Reviewing a helical minibinder against Mini-ribonuclease 3

The surface at stake is a mostly helical face of the target, where greasy and charged residues sit close together. L25, A26 and Y29 form one apolar stretch, and A64, V103 and Y106 offer another. Around them lie the charges: R17, K63, K93 and R107 are positive, while E21, D32 and D105 are negative. A binder here has to bury flat, oily side chains and still answer the charges at the rim.

The target is Mini-ribonuclease 3 from Eubacteriales, a relative of the ribonuclease III enzymes that helps mature ribosomal RNA. The sequence used may be one domain of it.

Target sequence: MEACVSGWNQALHLKARDAGEYSPLALAYLGDAVYELAIREMVMNRGNVQVNKMHKQTAGLVKAQAQAGFYRLIEESLTEDEKAVYRRGRNAKSASMAKNATVHDYRMATGFEALIGYLYLTGQFARMAELLGEGLRKMGEIS

The binder is a 64-residue minibinder that meets this face with two helices and the loop between them.

Starting binder sequence: SMSRAEFRAIMSRLVRRWVERQREMAREAGIPEDDPAMEREIEDAGRSLLDHFLRMFDEAEAAQ

In silico complex, binder last:
Amino acid sequence: MEACVSGWNQALHLKARDAGEYSPLALAYLGDAVYELAIREMVMNRGNVQVNKMHKQTAGLVKAQAQAGFYRLIEESLTEDEKAVYRRGRNAKSASMAKNATVHDYRMATGFEALIGYLYLTGQFARMAELLGEGLRKMGEIS
Amino acid sequence: SMSRAEFRAIMSRLVRRWVERQREMAREAGIPEDDPAMEREIEDAGRSLLDHFLRMFDEAEAAQ
Repeated sequence: MEACVSGWNQALHLKARDAGEYSPLALAYLGDAVYELAIREMVMNRGNVQVNKMHKQTAGLVKAQAQAGFYRLIEESLTEDEKAVYRRGRNAKSASMAKNATVHDYRMATGFEALIGYLYLTGQFARMAELLGEGLRKMGEIS
Repeated sequence: SMSRAEFRAIMSRLVRRWVERQREMAREAGIPEDDPAMEREIEDAGRSLLDHFLRMFDEAEAAQ
């Protein structure tokens, strides 16, 4: 896994950067794509390749409420550093409507995406896969 | 090698798509589409993200 990412970085002329150089929103921007890639691969692997069905299954797992639920399922398995990244992402979104439960899910989704983006950028693919597997298993999406 | 103006144009389009994604996620979460505070926050987030990418571009150019 790490060797594939190294080749990817060289092919795209990507600089090695400290993850702290990225804003929380930049981490979430990347994590949105990384998480969706993982979900799309899982959905496709289920064997039914009708595009409309795959889109529906993917949409249900990448929407804000689903991502907030995902975070809640894995929260107890996170290190303090991982929780800090999540909080930075969550807090990059306005707190002015935080009393509304729906705004809470919206902010949590950004925090979750920032965490995924962080793990991807720092090359922690085994850790990312572990957390994704835990959450998907607890959601009943995989065994 | 890409010019700064070309990079900005490309990244502006990507950030605009991300901003639309943020609006969709807010809508899915039940936040009213016409909430002025939310719209302002999302627009500010998009501007911040674009500025961040432009800063990264400038730093990469200075290192060459």

Every structure and every change in binding described here is a model's computation; none of it has been measured.

In the starting model, the binder's first helix sets W18 against the target's L25 and Y29, pairs R21 with D32, and lays M25, A26 and A29 near Y106. Its second helix places L49, H52, F53 and M56 along the stretch from R17 to Y29, with E59 in a salt bridge to R17. Each mutant below is built on the current lead, which at first is this starting design.

The first mutant carries I31V, a swap in the loop between the helices. Its predicted affinity is about level with the lead, which stays as it is. I31 packs against the target's V103 and Y106; the shorter V31 only grazes T102 and V103. Elsewhere, the side chain of the binder's E28 picks up a hydrogen bond to the backbone of A64, which may offset the thinner loop contact.

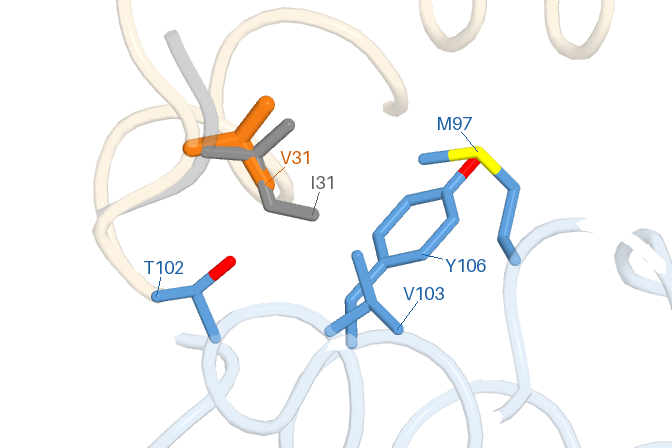
I31V in the binder's loop, with the old side chain in gray, the new one in orange and the target's M97, T102, V103 and Y106 in blue. Dashes in these pictures mark polar contacts in a single prediction; some don't hold up in repeat predictions, and the text doesn't count them.

Next comes A29K, near the end of the first helix. This mutant is predicted to bind far more weakly, and the swap is dropped. A29 is small, packs against T102 and Y106, and makes a hydrogen bond to T102 through its own backbone. The model finds no reliable placement for K29, so there are no new contacts to read. A likely reason is that a long, charged side chain does not suit a spot filled by a methyl group.

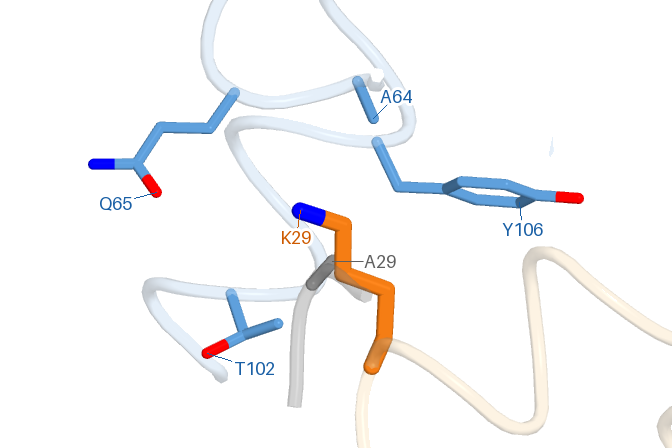
A29K on the binder's first helix, beside the target's A64, Q65, T102 and Y106.

Two swaps arrive together in the next mutant: E28W on the first helix and A60Q near the end of the second. Predicted affinity falls, and neither is kept. E28 lies against the target's K63, while A60 has no steady partner. Neither new side chain is placed with confidence. Tryptophan gives up a negative charge beside a lysine, which may contribute, but the pair was not separated, so the loss cannot be assigned to either swap.

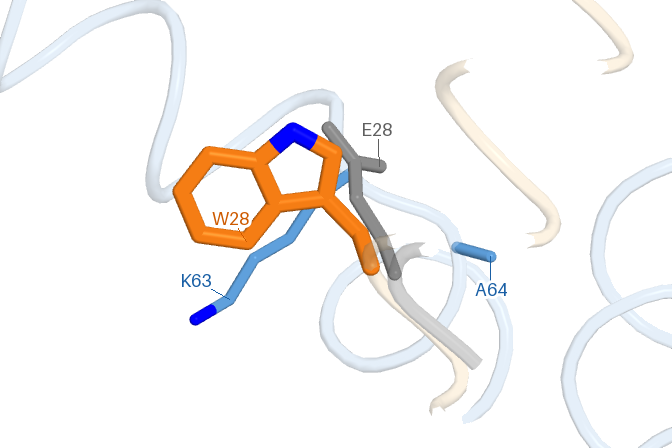
E28W on the binder's first helix, beside the target's K63 and A64.

A26F puts a large aromatic ring where the first helix has an alanine resting on the target's Y106. The mutant is predicted to bind more weakly, so A26 remains. F26 has no dependable position in the model. Although a ring might be expected to like a tyrosine, its bulk is probably too much for this site.

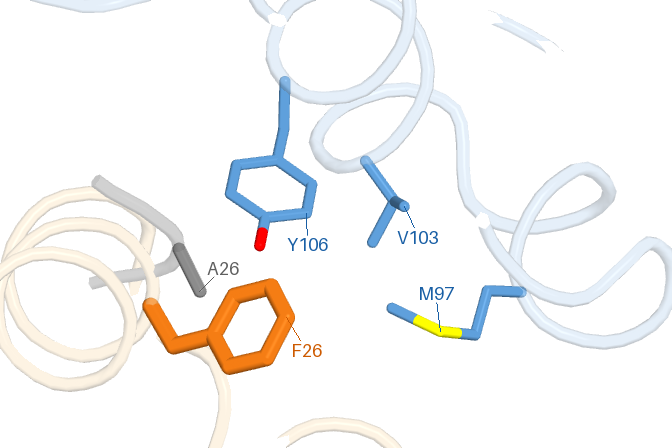
A26F on the binder's first helix, beside the target's M97, V103 and Y106.

On the second helix, L49Q trades an oily side chain for a polar one of similar length. Predicted affinity falls sharply, and the current lead is unchanged. L49 packs on the target's A26 and Y29, in the middle of the apolar stretch. Q49 cannot be placed reliably, and the plausible cause is its polar amide, which is poorly matched to greasy neighbors.

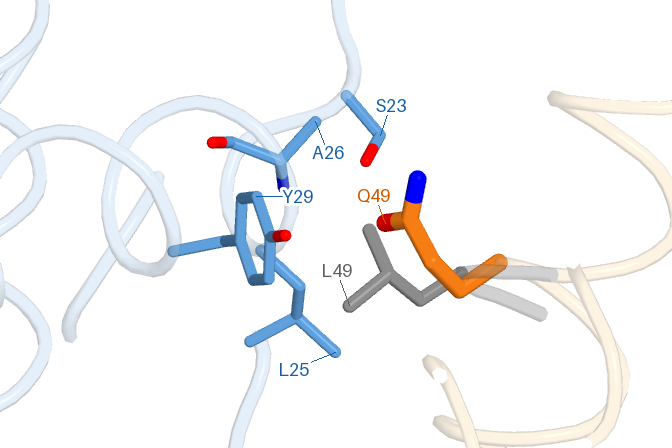
L49Q on the binder's second helix, beside the target's S23, L25, A26 and Y29.

F53Y, one turn further along, adds a single hydroxyl to a phenylalanine. Even this small swap is predicted to bind more weakly, and it is not carried forward. F53 stacks its bulk against the target's Y29. The pose of Y53 is uncertain, but the added polar group may be unwelcome at an apolar contact, since the ring itself is retained.

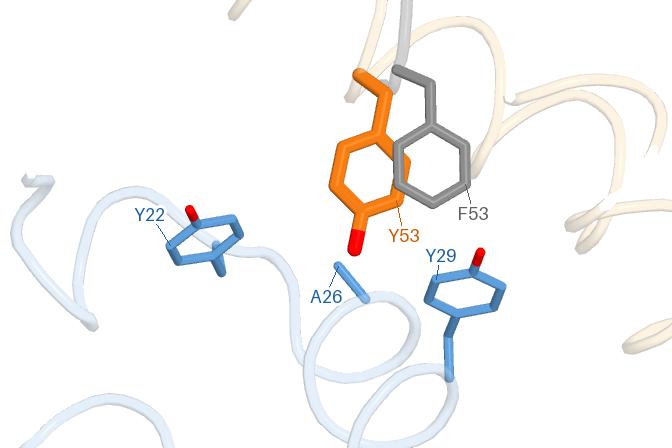
F53Y on the binder's second helix, beside the target's Y22, A26 and Y29.

G30F turns to the loop, replacing the residue with no side chain by one of the largest. The mutant is predicted to bind more weakly, leaving the lead as it was. G30 makes only a slight contact with the target's T102, and F30 has no trustworthy placement. Size is the simplest explanation: the loop may have little space for a ring here.

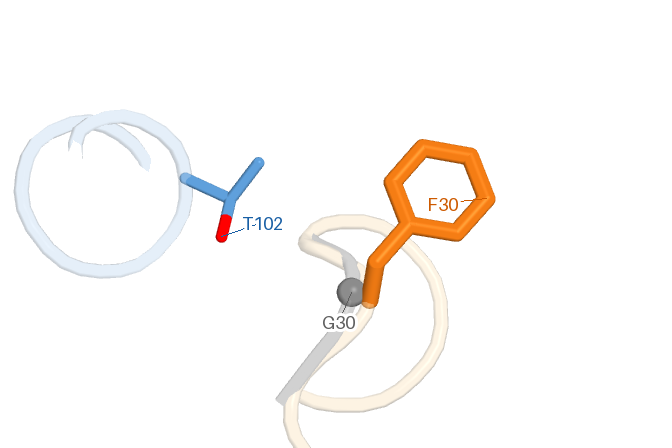
G30F in the binder's loop, beside the target's T102.

With H52T, the second helix exchanges a broad histidine for a compact threonine. Predicted affinity drops by a large margin, and H52 is retained. H52 packs on the target's Y22, S23 and A26, so it spans a good deal of surface. T52 is not confidently placed; a smaller side chain probably covers less of that ground.

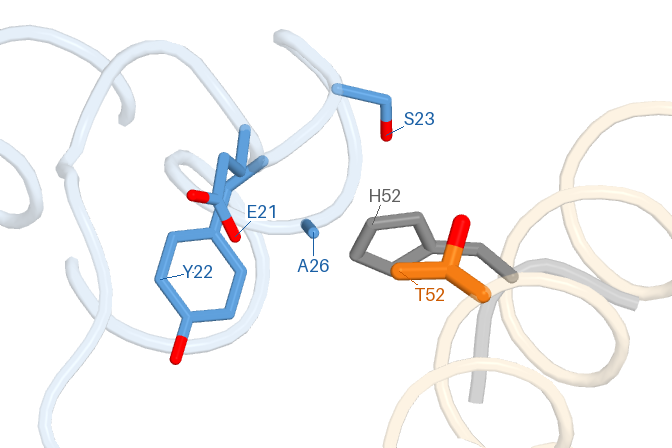
H52T on the binder's second helix, beside the target's E21, Y22, S23 and A26.

Another paired mutant combines L14F and M25V, both on the first helix. It is predicted to bind far more weakly, and both swaps are discarded. L14 has only a light touch on the target's Y29, whereas M25 packs on A64 and Y106. Neither replacement has a reliable pose. Valine is shorter than methionine and may fill less space, but the enlarged residue 14 could be at fault too.

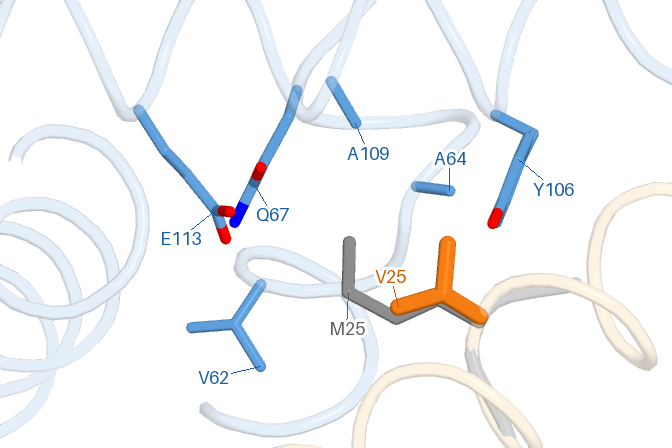
M25V on the binder's first helix, beside the target's V62, A64, Q67, Y106, A109 and E113.

A45K lengthens a second-helix alanine that just reaches the target's L25. This mutant is predicted to bind more tightly, and K45 joins the current lead. The new side chain packs on L25 and K93 and hydrogen-bonds to Y106. Around it, the binder's Q22 shifts its hydrogen bond from K93 to Y106, M38 gains contact with V103, and E41 gives up S94 for a salt bridge with R107. The likely benefit is reach: lysine has both an oily stem and a polar tip. It does sit near the like-charged K93, so the gain probably does not come from that pairing.

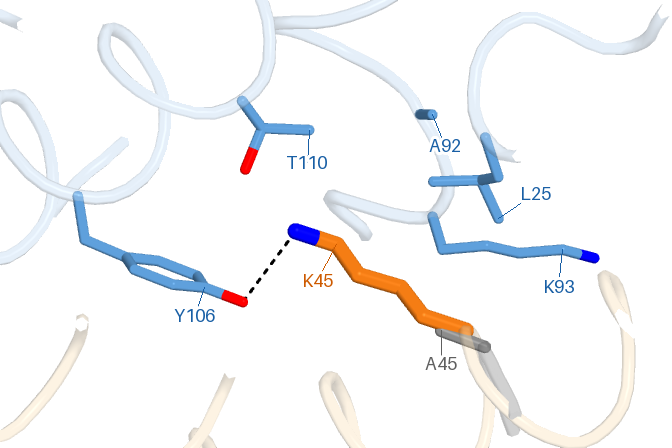
A45K on the binder's second helix, beside the target's L25, A92, K93, Y106 and T110.

The following mutant reverses that swap with K45A and adds M2I near the binder's start. Predicted affinity falls steeply, so K45 stays and M2 is untouched. K45's contacts with L25, K93 and Y106 are no longer supported by a confident pose. M2 has no steady target contact to lose, and I2 gains none that can be trusted. The drop fits the loss of lysine's reach, though M2I may add to it.

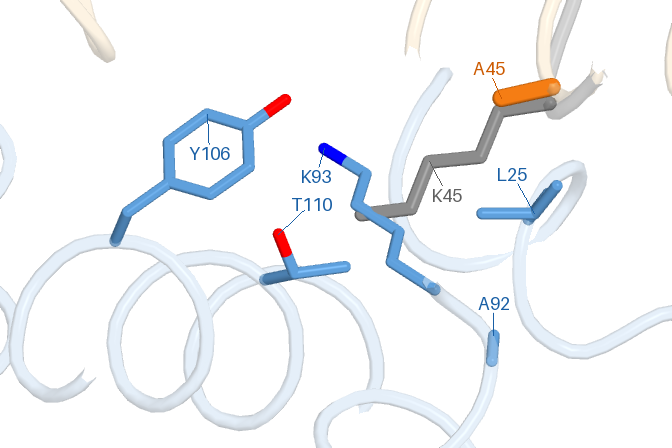
K45A on the binder's second helix, beside the target's L25, A92, K93, Y106 and T110.

I31V returns, now in the presence of K45. This time the mutant is predicted to bind more tightly, and V31 is carried forward. I31 packs on T102, V103 and Y106 in this background; V31 keeps the first two and leaves Y106. The model also loses the hydrogen bond from M56's backbone to the target's R17, and E59's salt bridge with the same arginine. These contacts do not explain the improvement; they show only that the value of this swap depends on its surroundings.

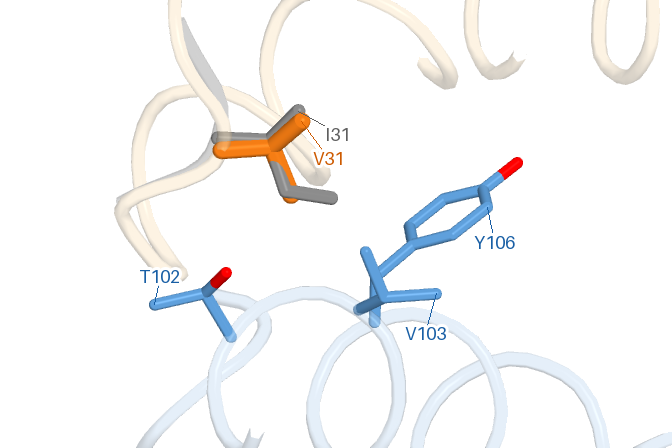
I31V in the binder's loop with K45 present, beside the target's T102, V103 and Y106.

M56Y places a tyrosine near the end of the second helix. It is predicted to bind more weakly, and M56 stays. The methionine packs on the target's R17 and Y22. Y56 instead packs on E21 and Y22, with its side chain hydrogen-bonding to the backbone of both. The new polar contacts look attractive, yet they come with the loss of R17, which may be the costlier change.

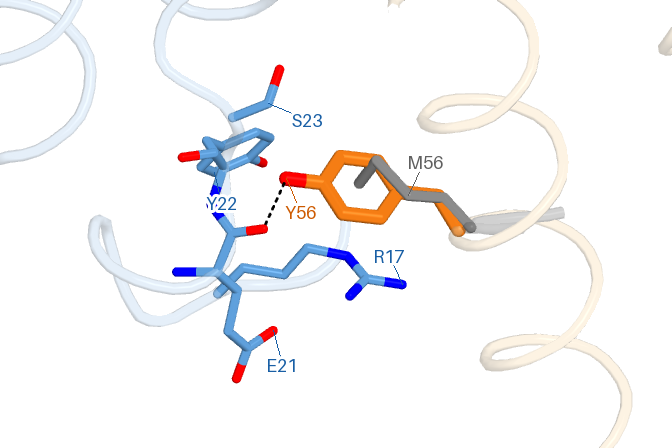
M56Y on the binder's second helix, beside the target's R17, E21, Y22 and S23.

D44S removes a negative charge from the second helix. Predicted affinity is essentially unchanged, and D44 is kept. Before and after, residue 44 makes only marginal contact with the target's K93. Opposite charges might suggest a useful attraction, but the contact is probably too slight to matter much.

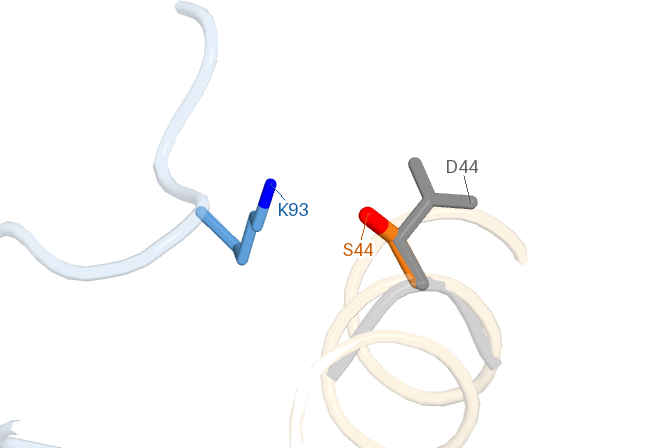
D44S on the binder's second helix, beside the target's K93.

L14A and E33A are made together, one on the first helix and one in the loop. The mutant is predicted to bind more tightly, and both swaps enter the current lead. A14 brushes the target's Y29 much as L14 did, and residue 33 has no steady contact either way. Elsewhere, the binder's D35 forms a salt bridge with K99. That may help, but the contacts do not say which swap matters, or whether both do.

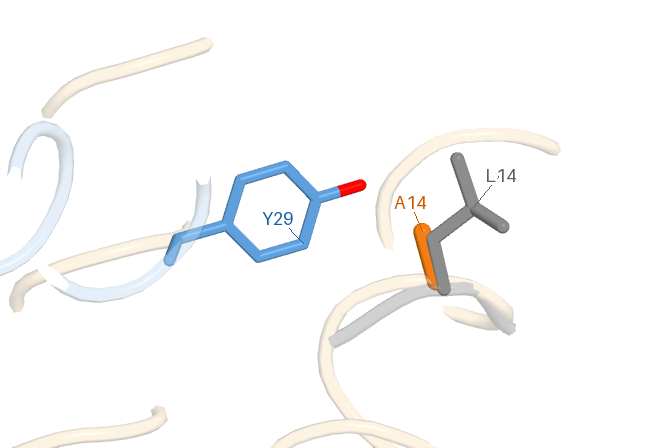
L14A on the binder's first helix, beside the target's Y29.

M56Y is tried again in this updated background. Once more the mutant is predicted to bind more weakly, and the methionine remains. M56 packs on R17 and Y22, and its backbone hydrogen-bonds to R17. Y56 keeps only the packing on R17. The loss of the other contacts offers a reasonable explanation: a larger ring does not by itself guarantee more coverage.

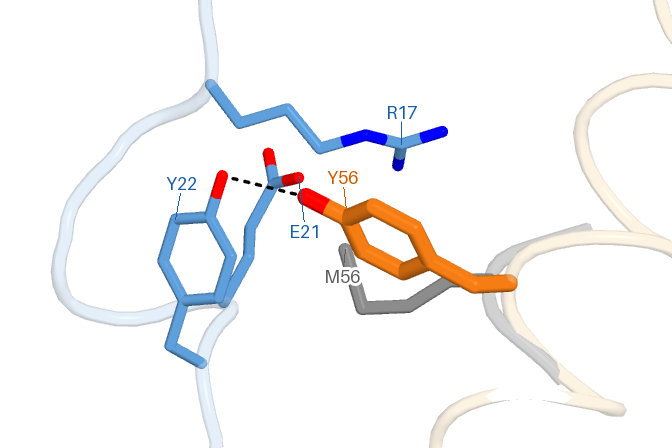
M56Y on the binder's second helix in the updated background, beside the target's R17, E21 and Y22.

The next mutant pairs M56Y with M2I. It is predicted to bind far more weakly, and neither swap is adopted. Y56 again holds R17 alone, while residue 2 lacks a steady target contact both before and after. Since M56Y by itself gives a smaller predicted loss from the same lead, M2I seems to make matters worse, but the contacts do not show how.

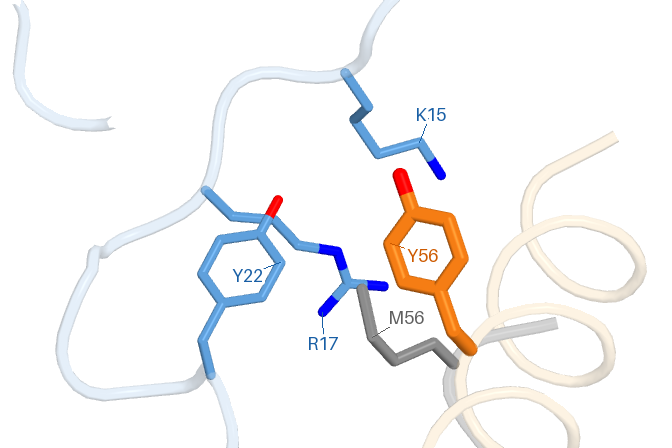
M56Y on the binder's second helix in the mutant that also carries M2I, beside the target's K15, R17 and Y22.

Now M56Y is joined by H52D, one helical turn earlier. Together they are predicted to bind more tightly, and both are carried forward. D52 gives up H52's packing on Y22 and S23 but hydrogen-bonds to S23. Y56 retains its backbone hydrogen bond to R17 and its packing on R17 and Y22, adds A26, and hydrogen-bonds through its side chain to the backbone of S23. S48 also gains packing on K93, while W18 loses L25 and D35 loses K99. Perhaps the smaller D52 lets the tyrosine settle better, though H52D was never tested alone.

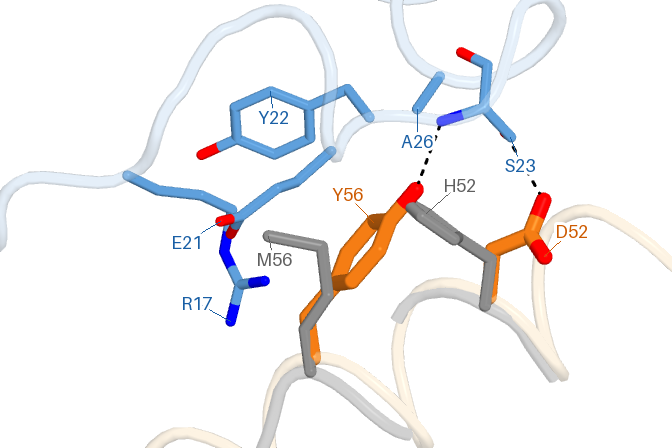
M56Y and H52D on the binder's second helix, beside the target's R17, E21, Y22, S23 and A26.

That mutant is the overall best. It carries L14A, V31 in place of I31, E33A, A45K, H52D and M56Y, and it is predicted to bind far more tightly than the starting design.

Final binder sequence: SMSRAEFRAIMSRAVRRWVERQREMAREAGVPADDPAMEREIEDKGRSLLDDFLRYFDEAEAAQ

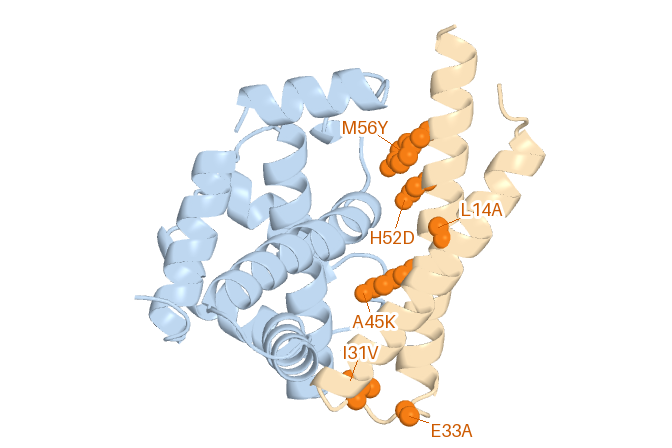
The whole final complex, with the target in pale blue, the binder in pale orange and the side chains that differ from the start as orange spheres.

For this target, the predictions favor a binder that keeps its apolar core intact. On the second helix, L49 and F53 face the target's L25, A26 and Y29; position 49 appears to need an oily side chain, and position 53 an aromatic ring without an added hydroxyl. On the first helix, A26 and A29 lie by Y106 and seem to call for small residues, as does G30 in the loop. M25 packs on A64 and Y106 and is best left alone, although its replacement was tested only alongside L14F.

Polar reach is favored where it comes with packing. Lysine at 45 is the clearest case, covering L25 and K93, while E41 pairs with R107 nearby. R21 to D32 and E59 to R17 are charge matches worth preserving on general grounds, though neither was varied. E28 beside K63 also looks sensible, but E28W was tried only with A60Q.

Context deserves as much attention as chemistry. Valine at 31 is neutral at first and favorable once K45 is present. Tyrosine at 56 is unfavorable whenever H52 remains and favorable with D52, so those two positions are best designed together. Threonine at 52 is strongly disfavored, and the merit of aspartate there without Y56 is unknown. The gain from L14A and E33A belongs to the pair until they are separated.

What the predictions warn against is bulk at the small positions near T102 and Y106, polarity in the L25 to Y29 stretch, and judging a swap by its count of hydrogen bonds. The first Y56 gained two and still lost predicted affinity.